The target is the flagellar export chaperone FlgN from Alteromonadaceae, and the binder is a nanobody, numbered here sequentially along its chain.

Target sequence: MSDMRDALNQQQQQLKQLSLVLENELALISARNADALMKLLEDKESLLNDIAEQDRLIARLYPAQEDKHAFEDDIQLIDKLLEECRYRTDINQKAVEQGQLRLAHLRNMIVESRAKESMTYDKTGQTHSGNKGKGISA
Starting nanobody: DVQLQASGGGSVQAGGSLRLSCVASQNISSFMFLGWYRQVPGSQRERVALIYAGIPIYAGSVEGRFTISRDNAKNSIYLQMNNLKPEDSAVYYCRAAGLGEYWGQGTQVTVSS

Structure prediction before any mutation:
Amino acid sequence: MSDMRDALNQQQQQLKQLSLVLENELALISARNADALMKLLEDKESLLNDIAEQDRLIARLYPAQEDKHAFEDDIQLIDKLLEECRYRTDINQKAVEQGQLRLAHLRNMIVESRAKESMTYDKTGQTHSGNKGKGISA
Amino acid sequence: DVQLQASGGGSVQAGGSLRLSCVASQNISSFMFLGWYRQVPGSQRERVALIYAGIPIYAGSVEGRFTISRDNAKNSIYLQMNNLKPEDSAVYYCRAAGLGEYWGQGTQVTVSS
């Protein structure tokens, strides 16, 4: 097995790992776990740097290859794995946007809850909802 | 967001040559794949040539006749097409792909018998 094929296999494994990191990212975005998400993003950045280094290694190995067509299937698999990473990245971006919308919606519901609690809370002392931009509590 | 602007298409007699250019609005050195695809109406786009980590890869139908290259300083990708045949007639699209994927608007190549 050539050093070139080993390098391509490593990049395939790095992209499979990136896909798993992106899947975990979605879970942490959905759970709104900021501390865990920050740690995962450090791992993601480290992995992206490793992928960039692997690109440079592959570029250094290429001139020595006698049969350049021998690696077409490996490279096509890399393109496919990258497509999966793009798909997951797009999903994660949309999840962040949906979370921002839900936060705005929750903020509005909190305002409504506080308005109702101001009138109802004198009776029970419970959670809040507001109408028309009335105050909020957390 | 990266914009790709394709140019260099035109009409040519069989046996002639054309050079396609694709200029990116941003640095192309970070894209894992840079390439040229072509499409005939009613068919799917097919890969013509690509650069992966400095490795040029060609479809069998164009190998030996087409040469893909890049100029990172000009943010440009090129396709030199020699000994053109009528079956090379298509709209040619450039592509840059990494964690984002971007396509040029296309440039028409027409090869007459």

Every structure and every binding effect described here was computed, not measured, so even the plausible ones remain predictions.

Let's talk about I55L. Ile55 sits in the nanobody's second CDR loop, and the starting design had no reliably modelled placement on the target, so its contacts there could not be read. The substitution swaps one greasy side chain for another of the same size, with the branch moved further out. It was predicted to hurt binding to the target. Leu55 had no dependable placement either, so the contacts don't explain the drop. At most, it suggests that the shape of the side chain matters here, not just its greasiness. Ile55 stayed.

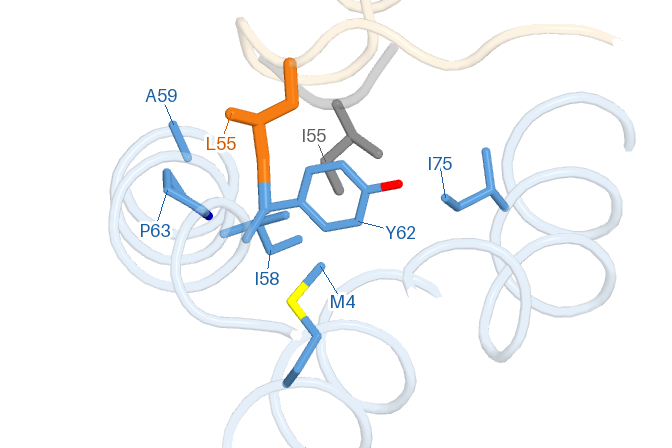
I55L in close-up, with the old side chain in gray, the new one in orange and target residues including Ile58, Tyr62 and Ile75 in blue. Here and below, any dashes link polar atoms that lie close in one sampled model; some don't hold up in repeat predictions, and the text doesn't count them.

The next mutant carried E101Y, in the third CDR loop. Glu101 is negatively charged, while tyrosine is a bulky, neutral aromatic. What Glu101 touched was again unclear from the starting model. If E101Y is engineered into this binder, the target is predicted to find it a looser partner. No trustworthy contacts appeared for Tyr101. One possible reason is the lost negative charge, which could have been paired with a positive residue on the target, but this model could not show such a pair. The starting design remained the best design so far.

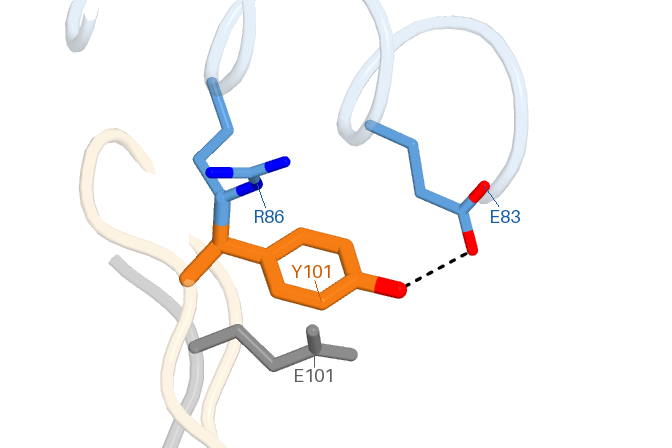
E101Y in close-up, with the target's Glu83 and Arg86.

Then came Y52T, back in the second CDR loop. It replaces a large aromatic side chain with a small one that keeps a hydroxyl group. Tyr52 had no contacts that could be read with confidence. The Y52T variant is thought to leave this binder about as able to bind the target as before. Thr52 could not be placed confidently either. Losing the whole ring at so little predicted cost hints that Tyr52 was contributing little in this design, though the contacts can't confirm that. The substitution was not carried forward.

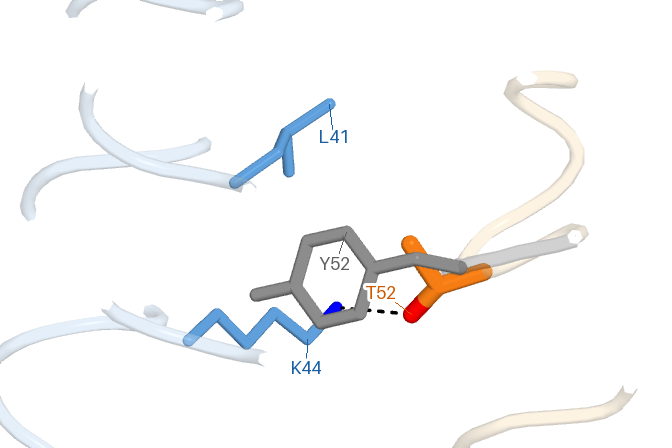
Y52T in close-up, with the earlier binder laid onto the new pose and the target's Leu41 and Lys44 shown.

Let's talk about L99E. Leu99 lies in the third CDR loop, and its surroundings were still unresolved in the model. The substitution puts a negative charge where there had been a greasy side chain. It was predicted to hurt binding to the target. Glu99 gained no clear contacts, so the reason has to come from general chemistry: a charged group is costly to bury, and this would fit a position that faces a greasy patch. Leu99 was kept.

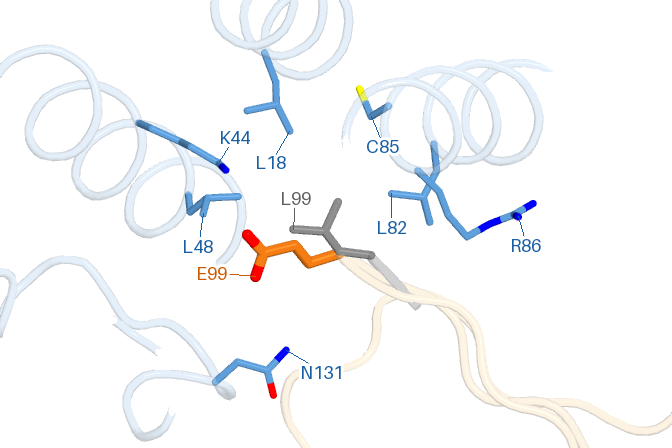
L99E in close-up, with target residues including Leu18, Leu82 and Arg86.

One position earlier in the same loop, G98Q gives a side chain to a residue that had none. Gly98 had no confidently modelled contacts to lose. If G98Q is engineered into this binder, the target is predicted to find it a looser partner. Gln98 had no reliable placement, so nothing in the contacts accounts for the result. Glycine is the smallest and most flexible residue, and a long polar side chain may simply take up room the loop needs. The starting design still led.

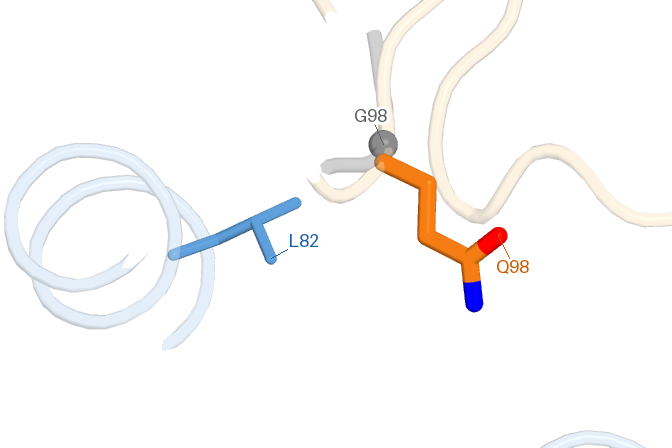
G98Q in close-up, with the target's Leu82.

Y52F returned to the second CDR loop. It keeps the aromatic ring of Tyr52 and removes only the hydroxyl group. As before, the old residue's contacts were unknown. The Y52F variant is thought to leave this binder far better able to bind the target. The model now settled on a confident placement, with Phe52 packed against the target's Leu8, Ile58, Ile75 and Ile78. Those neighbors are all greasy, so the likely gain is that no polar hydroxyl has to be buried among them. Y52F was carried forward, giving a new best design so far.

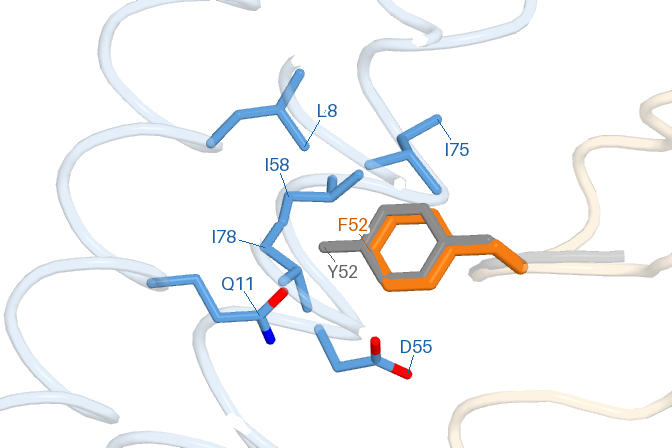
Y52F in close-up, with target residues including Leu8, Ile58, Ile75 and Ile78.

Let's talk about A97P. With a confident model in hand, Ala97 in the third CDR loop could be seen making only slight contact with the target's Arg86. Proline is larger than alanine and stiffens the backbone. The substitution was predicted to hurt binding to the target badly. The confident placement disappeared with it. Since Ala97 had so little contact to lose, the damage probably came through the loop itself, which may not tolerate proline's rigidity or bulk. Ala97 stayed.

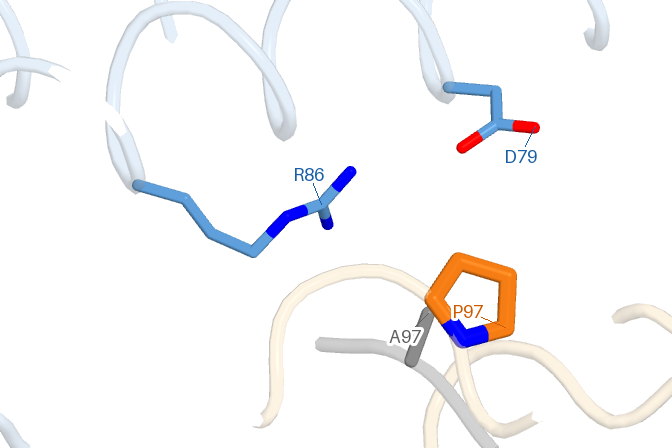
A97P in close-up, with the variant laid onto the earlier design's pose and the target's Asp79 and Arg86 shown.

The following mutant carried I55V, which trims one carbon from a greasy side chain in the second CDR loop. Ile55 had been packing against the target's Tyr62. If I55V is engineered into this binder, the target is predicted to find it a tighter partner. The binder shifted on the target, and Val55 packed against Pro63 and Lys68 as well as Tyr62. Phe52 and Ala53 now reached Tyr62 too, and Leu99 met Leu82, while Ile57 lost Ile75. The smaller side chain probably let the loop settle more closely around Tyr62. I55V joined Y52F in the best design so far.

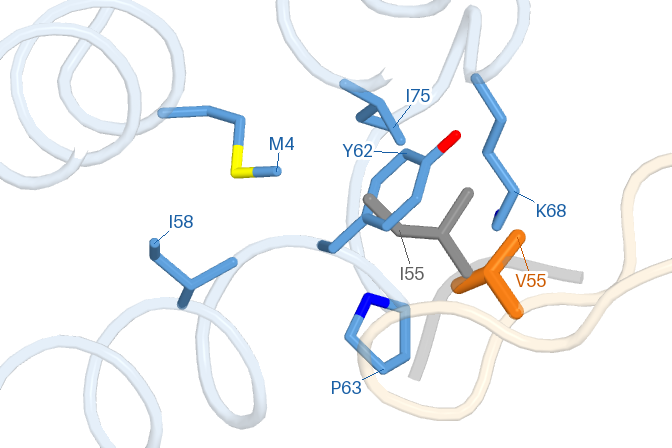
I55V in close-up, with target residues including Tyr62, Pro63 and Lys68.

L99D put a short, negatively charged side chain into the third CDR loop. Leu99 had been packing against the target's Leu18, Leu82 and Glu117. The L99D variant is thought to leave this binder far less able to bind the target. Asp99 had no reliable placement. The likely reason is the charge, which suits neither the two leucines nor the negatively charged Glu117. The earlier L99E result, a plainer loss in the starting design, points the same way. Leu99 was retained.

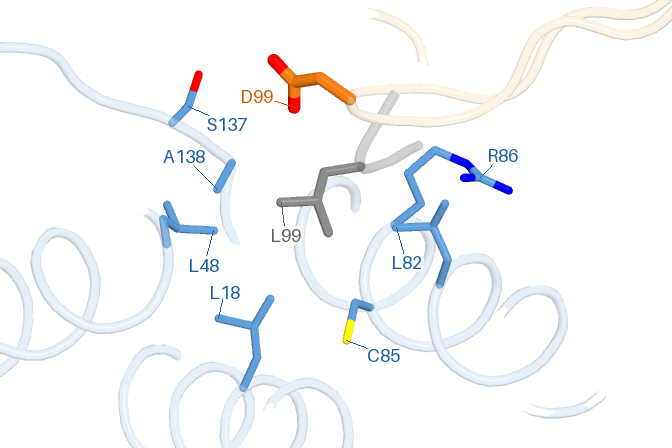
L99D in close-up, with target residues including Leu18, Leu48 and Leu82.

Let's talk about F52M. Phe52 was packing against the target's Leu8, Ile58, Tyr62 and Ile75. Methionine is also greasy, but it is a flexible chain rather than a flat ring. The substitution was predicted to hurt binding to the target severely. Met52 could not be placed with confidence. Greasiness alone therefore seems not to be enough at this position, and the rigid aromatic ring probably fills the space among these residues in a way a floppy chain does not. Phe52 remained.

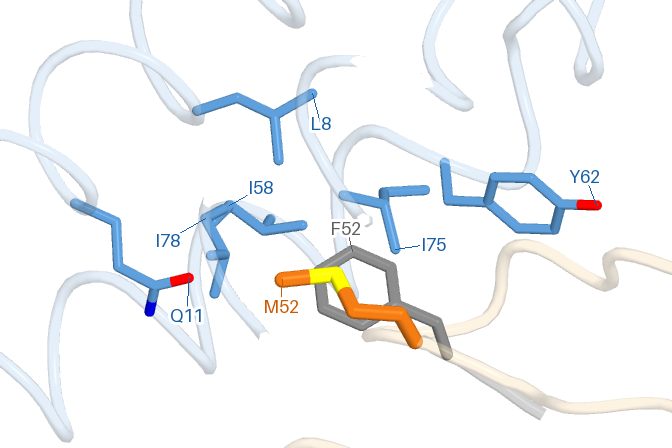
F52M in close-up, with target residues including Leu8, Ile58, Tyr62 and Ile75.

L99F also swaps one greasy side chain for another, this time a larger aromatic one. Leu99 still packed against the target's Leu18, Leu82 and Glu117. If L99F is engineered into this binder, the target is predicted to find it a tighter partner. Phe99 kept Leu18 and Leu82, gave up Glu117, and added Leu15, Leu48 and Ile51. The larger ring probably fills a greasy pocket that leucine only partly occupied. The best design so far now carried Y52F, I55V and L99F.

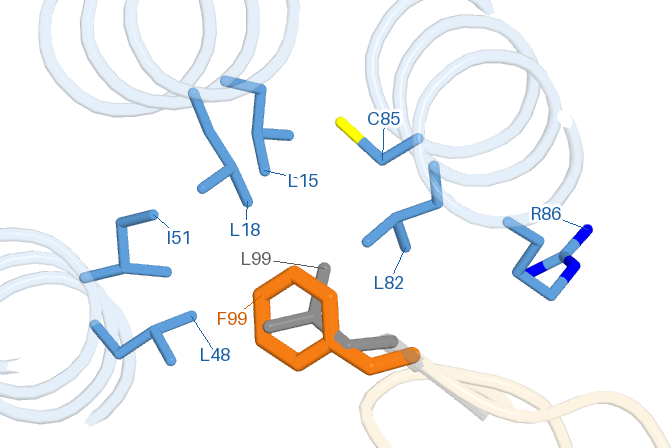
L99F in close-up, with target residues including Leu15, Leu18, Leu48, Ile51 and Leu82.

F33M moved to the first CDR loop. Phe33 was packing against Ile75, Ile78, Asp79 and Leu82 of the target, and methionine would keep the position greasy while removing the ring. The F33M variant is thought to leave this binder far less able to bind the target. No confident placement survived. The likely loss is the broad, rigid face of the phenylalanine, which had been in contact with four target residues at once. Phe33 stayed in place.

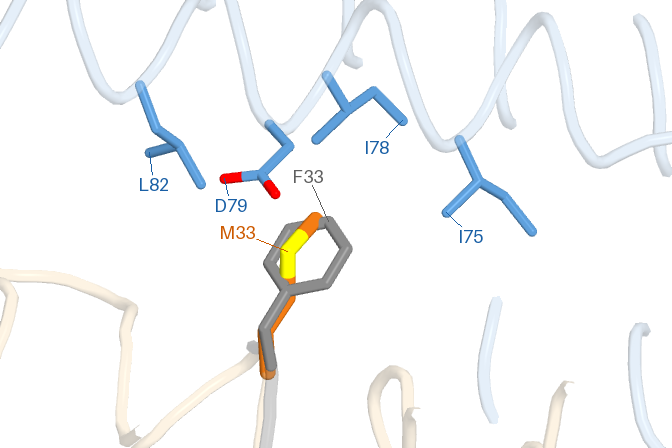
F33M in close-up, with the variant laid onto the earlier design's pose and the target's Ile75, Ile78, Asp79 and Leu82 shown.

Let's talk about A97L. Ala97, in the third CDR loop, still made only slight contact with the target's Arg86. Leucine offers a much larger greasy side chain at the same spot. The substitution was predicted to hurt binding to the target severely. Leu97 had no dependable placement, so no new contact can be credited to it. Size is the simplest explanation: there may be no room here for more than a small side chain, which would also fit the result for A97P. Ala97 was kept.

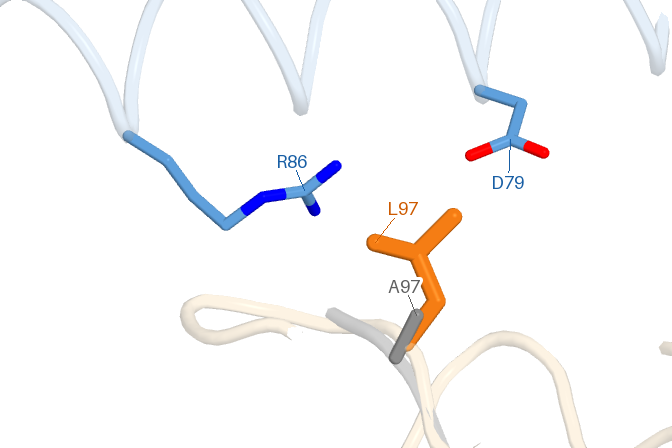
A97L in close-up, with the variant laid onto the earlier design's pose and the target's Asp79 and Arg86 shown.

R95H concerns a residue at the start of the third CDR loop. Arg95 formed a salt bridge with the target's Asp79, although it also sat close to Arg86, which carries the same positive charge. Histidine is shorter and mostly uncharged at neutral pH. If R95H is engineered into this binder, the target is predicted to find it a far looser partner. The confident placement was lost. The probable cause is a weakened or missing partner for Asp79, and easing the repulsion from Arg86 evidently did not make up for it in the prediction. Arg95 remained.

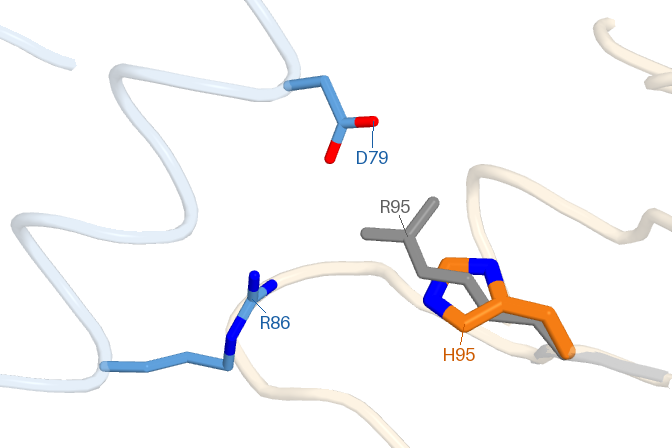
R95H in close-up, with the variant laid onto the earlier design's pose and the target's Asp79 and Arg86 shown.

V55I restored the original isoleucine in the second CDR loop, with Phe52 and Phe99 left in place. Val55 had been packing against the target's Tyr62, Pro63 and Lys68. The V55I variant is thought to leave this binder less able to bind the target. Ile55 kept Tyr62 and gained Ile75, but lost Pro63 and Lys68. Around it, Phe52, Ala53 and Ile57 all lost Tyr62, while Ile57 picked up Ile75. The extra carbon probably pushes the loop away from its closer fit around Tyr62. Val55 was kept.

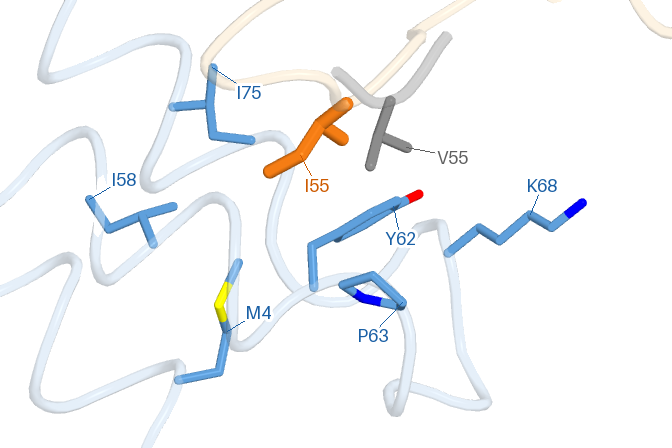
V55I in close-up, with target residues including Tyr62, Pro63, Lys68 and Ile75.

Let's talk about F52L. Phe52 was packing against the target's Leu8, Ile58, Tyr62 and Ile75. Leucine is greasy but smaller, and it has no ring. The substitution was predicted to hurt binding to the target severely. Leu52 had no confident placement. As with F52M, a greasy side chain without the aromatic ring seems unable to do the same job, probably because it fills the space less completely. The best design so far was unchanged.

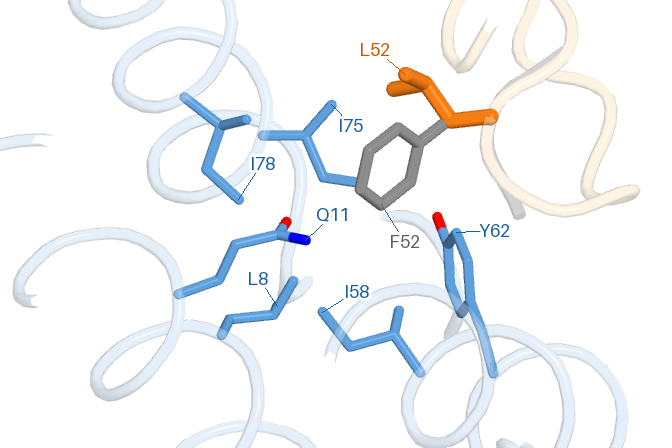
F52L in close-up, with the variant laid onto the earlier design's pose and target residues including Leu8, Ile58, Tyr62 and Ile75 shown.

The overall best design is therefore the starting nanobody with Y52F, I55V and L99F, predicted to bind far better than the nanobody it came from.

Final nanobody: DVQLQASGGGSVQAGGSLRLSCVASQNISSFMFLGWYRQVPGSQRERVALIFAGVPIYAGSVEGRFTISRDNAKNSIYLQMNNLKPEDSAVYYCRAAGFGEYWGQGTQVTVSS

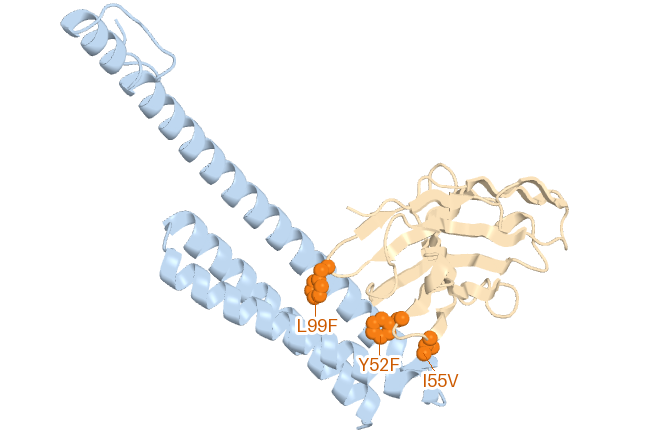
The whole modelled complex, with FlgN in pale blue, the nanobody in pale orange and the side chains at positions 52, 55 and 99 as orange spheres.

What this target seems to want from a binder is a set of well-shaped greasy side chains, held in place by a few charged contacts. The predictions favor phenylalanine at position 52, where it meets Leu8, Ile58, Tyr62 and Ile75 of the target. Tyrosine and threonine were about equal in the starting design, and methionine and leucine were far worse than phenylalanine in later ones, so both the ring and the absence of a hydroxyl appear to matter. Position 99 also favors phenylalanine, set among Leu15, Leu18, Leu48, Ile51 and Leu82. Leucine is a weaker second choice there, and acidic residues are best avoided. Phe33 likewise looks worth keeping, although methionine was the only alternative tried.

Position 55 favors a compact, branched side chain. Valine was predicted to be better than isoleucine in two different backgrounds, while leucine fell below isoleucine in the starting design, where the contacts could not be seen.

In the third CDR loop, the predictions favor keeping Arg95 opposite the target's Asp79. Glu101 forms a salt bridge with the target's Arg86 in the final model, which may be why tyrosine did poorly there. Gly98 makes a hydrogen bond to Arg86 through its backbone, and glutamine at that position was predicted to be worse. Ala97 touches little, yet both proline and leucine were severely unfavorable, so a small residue looks safest.

Met32, Ala53, Ile57 and Glu63 also touch the target in the final model, but none was varied, so how much they matter remains open.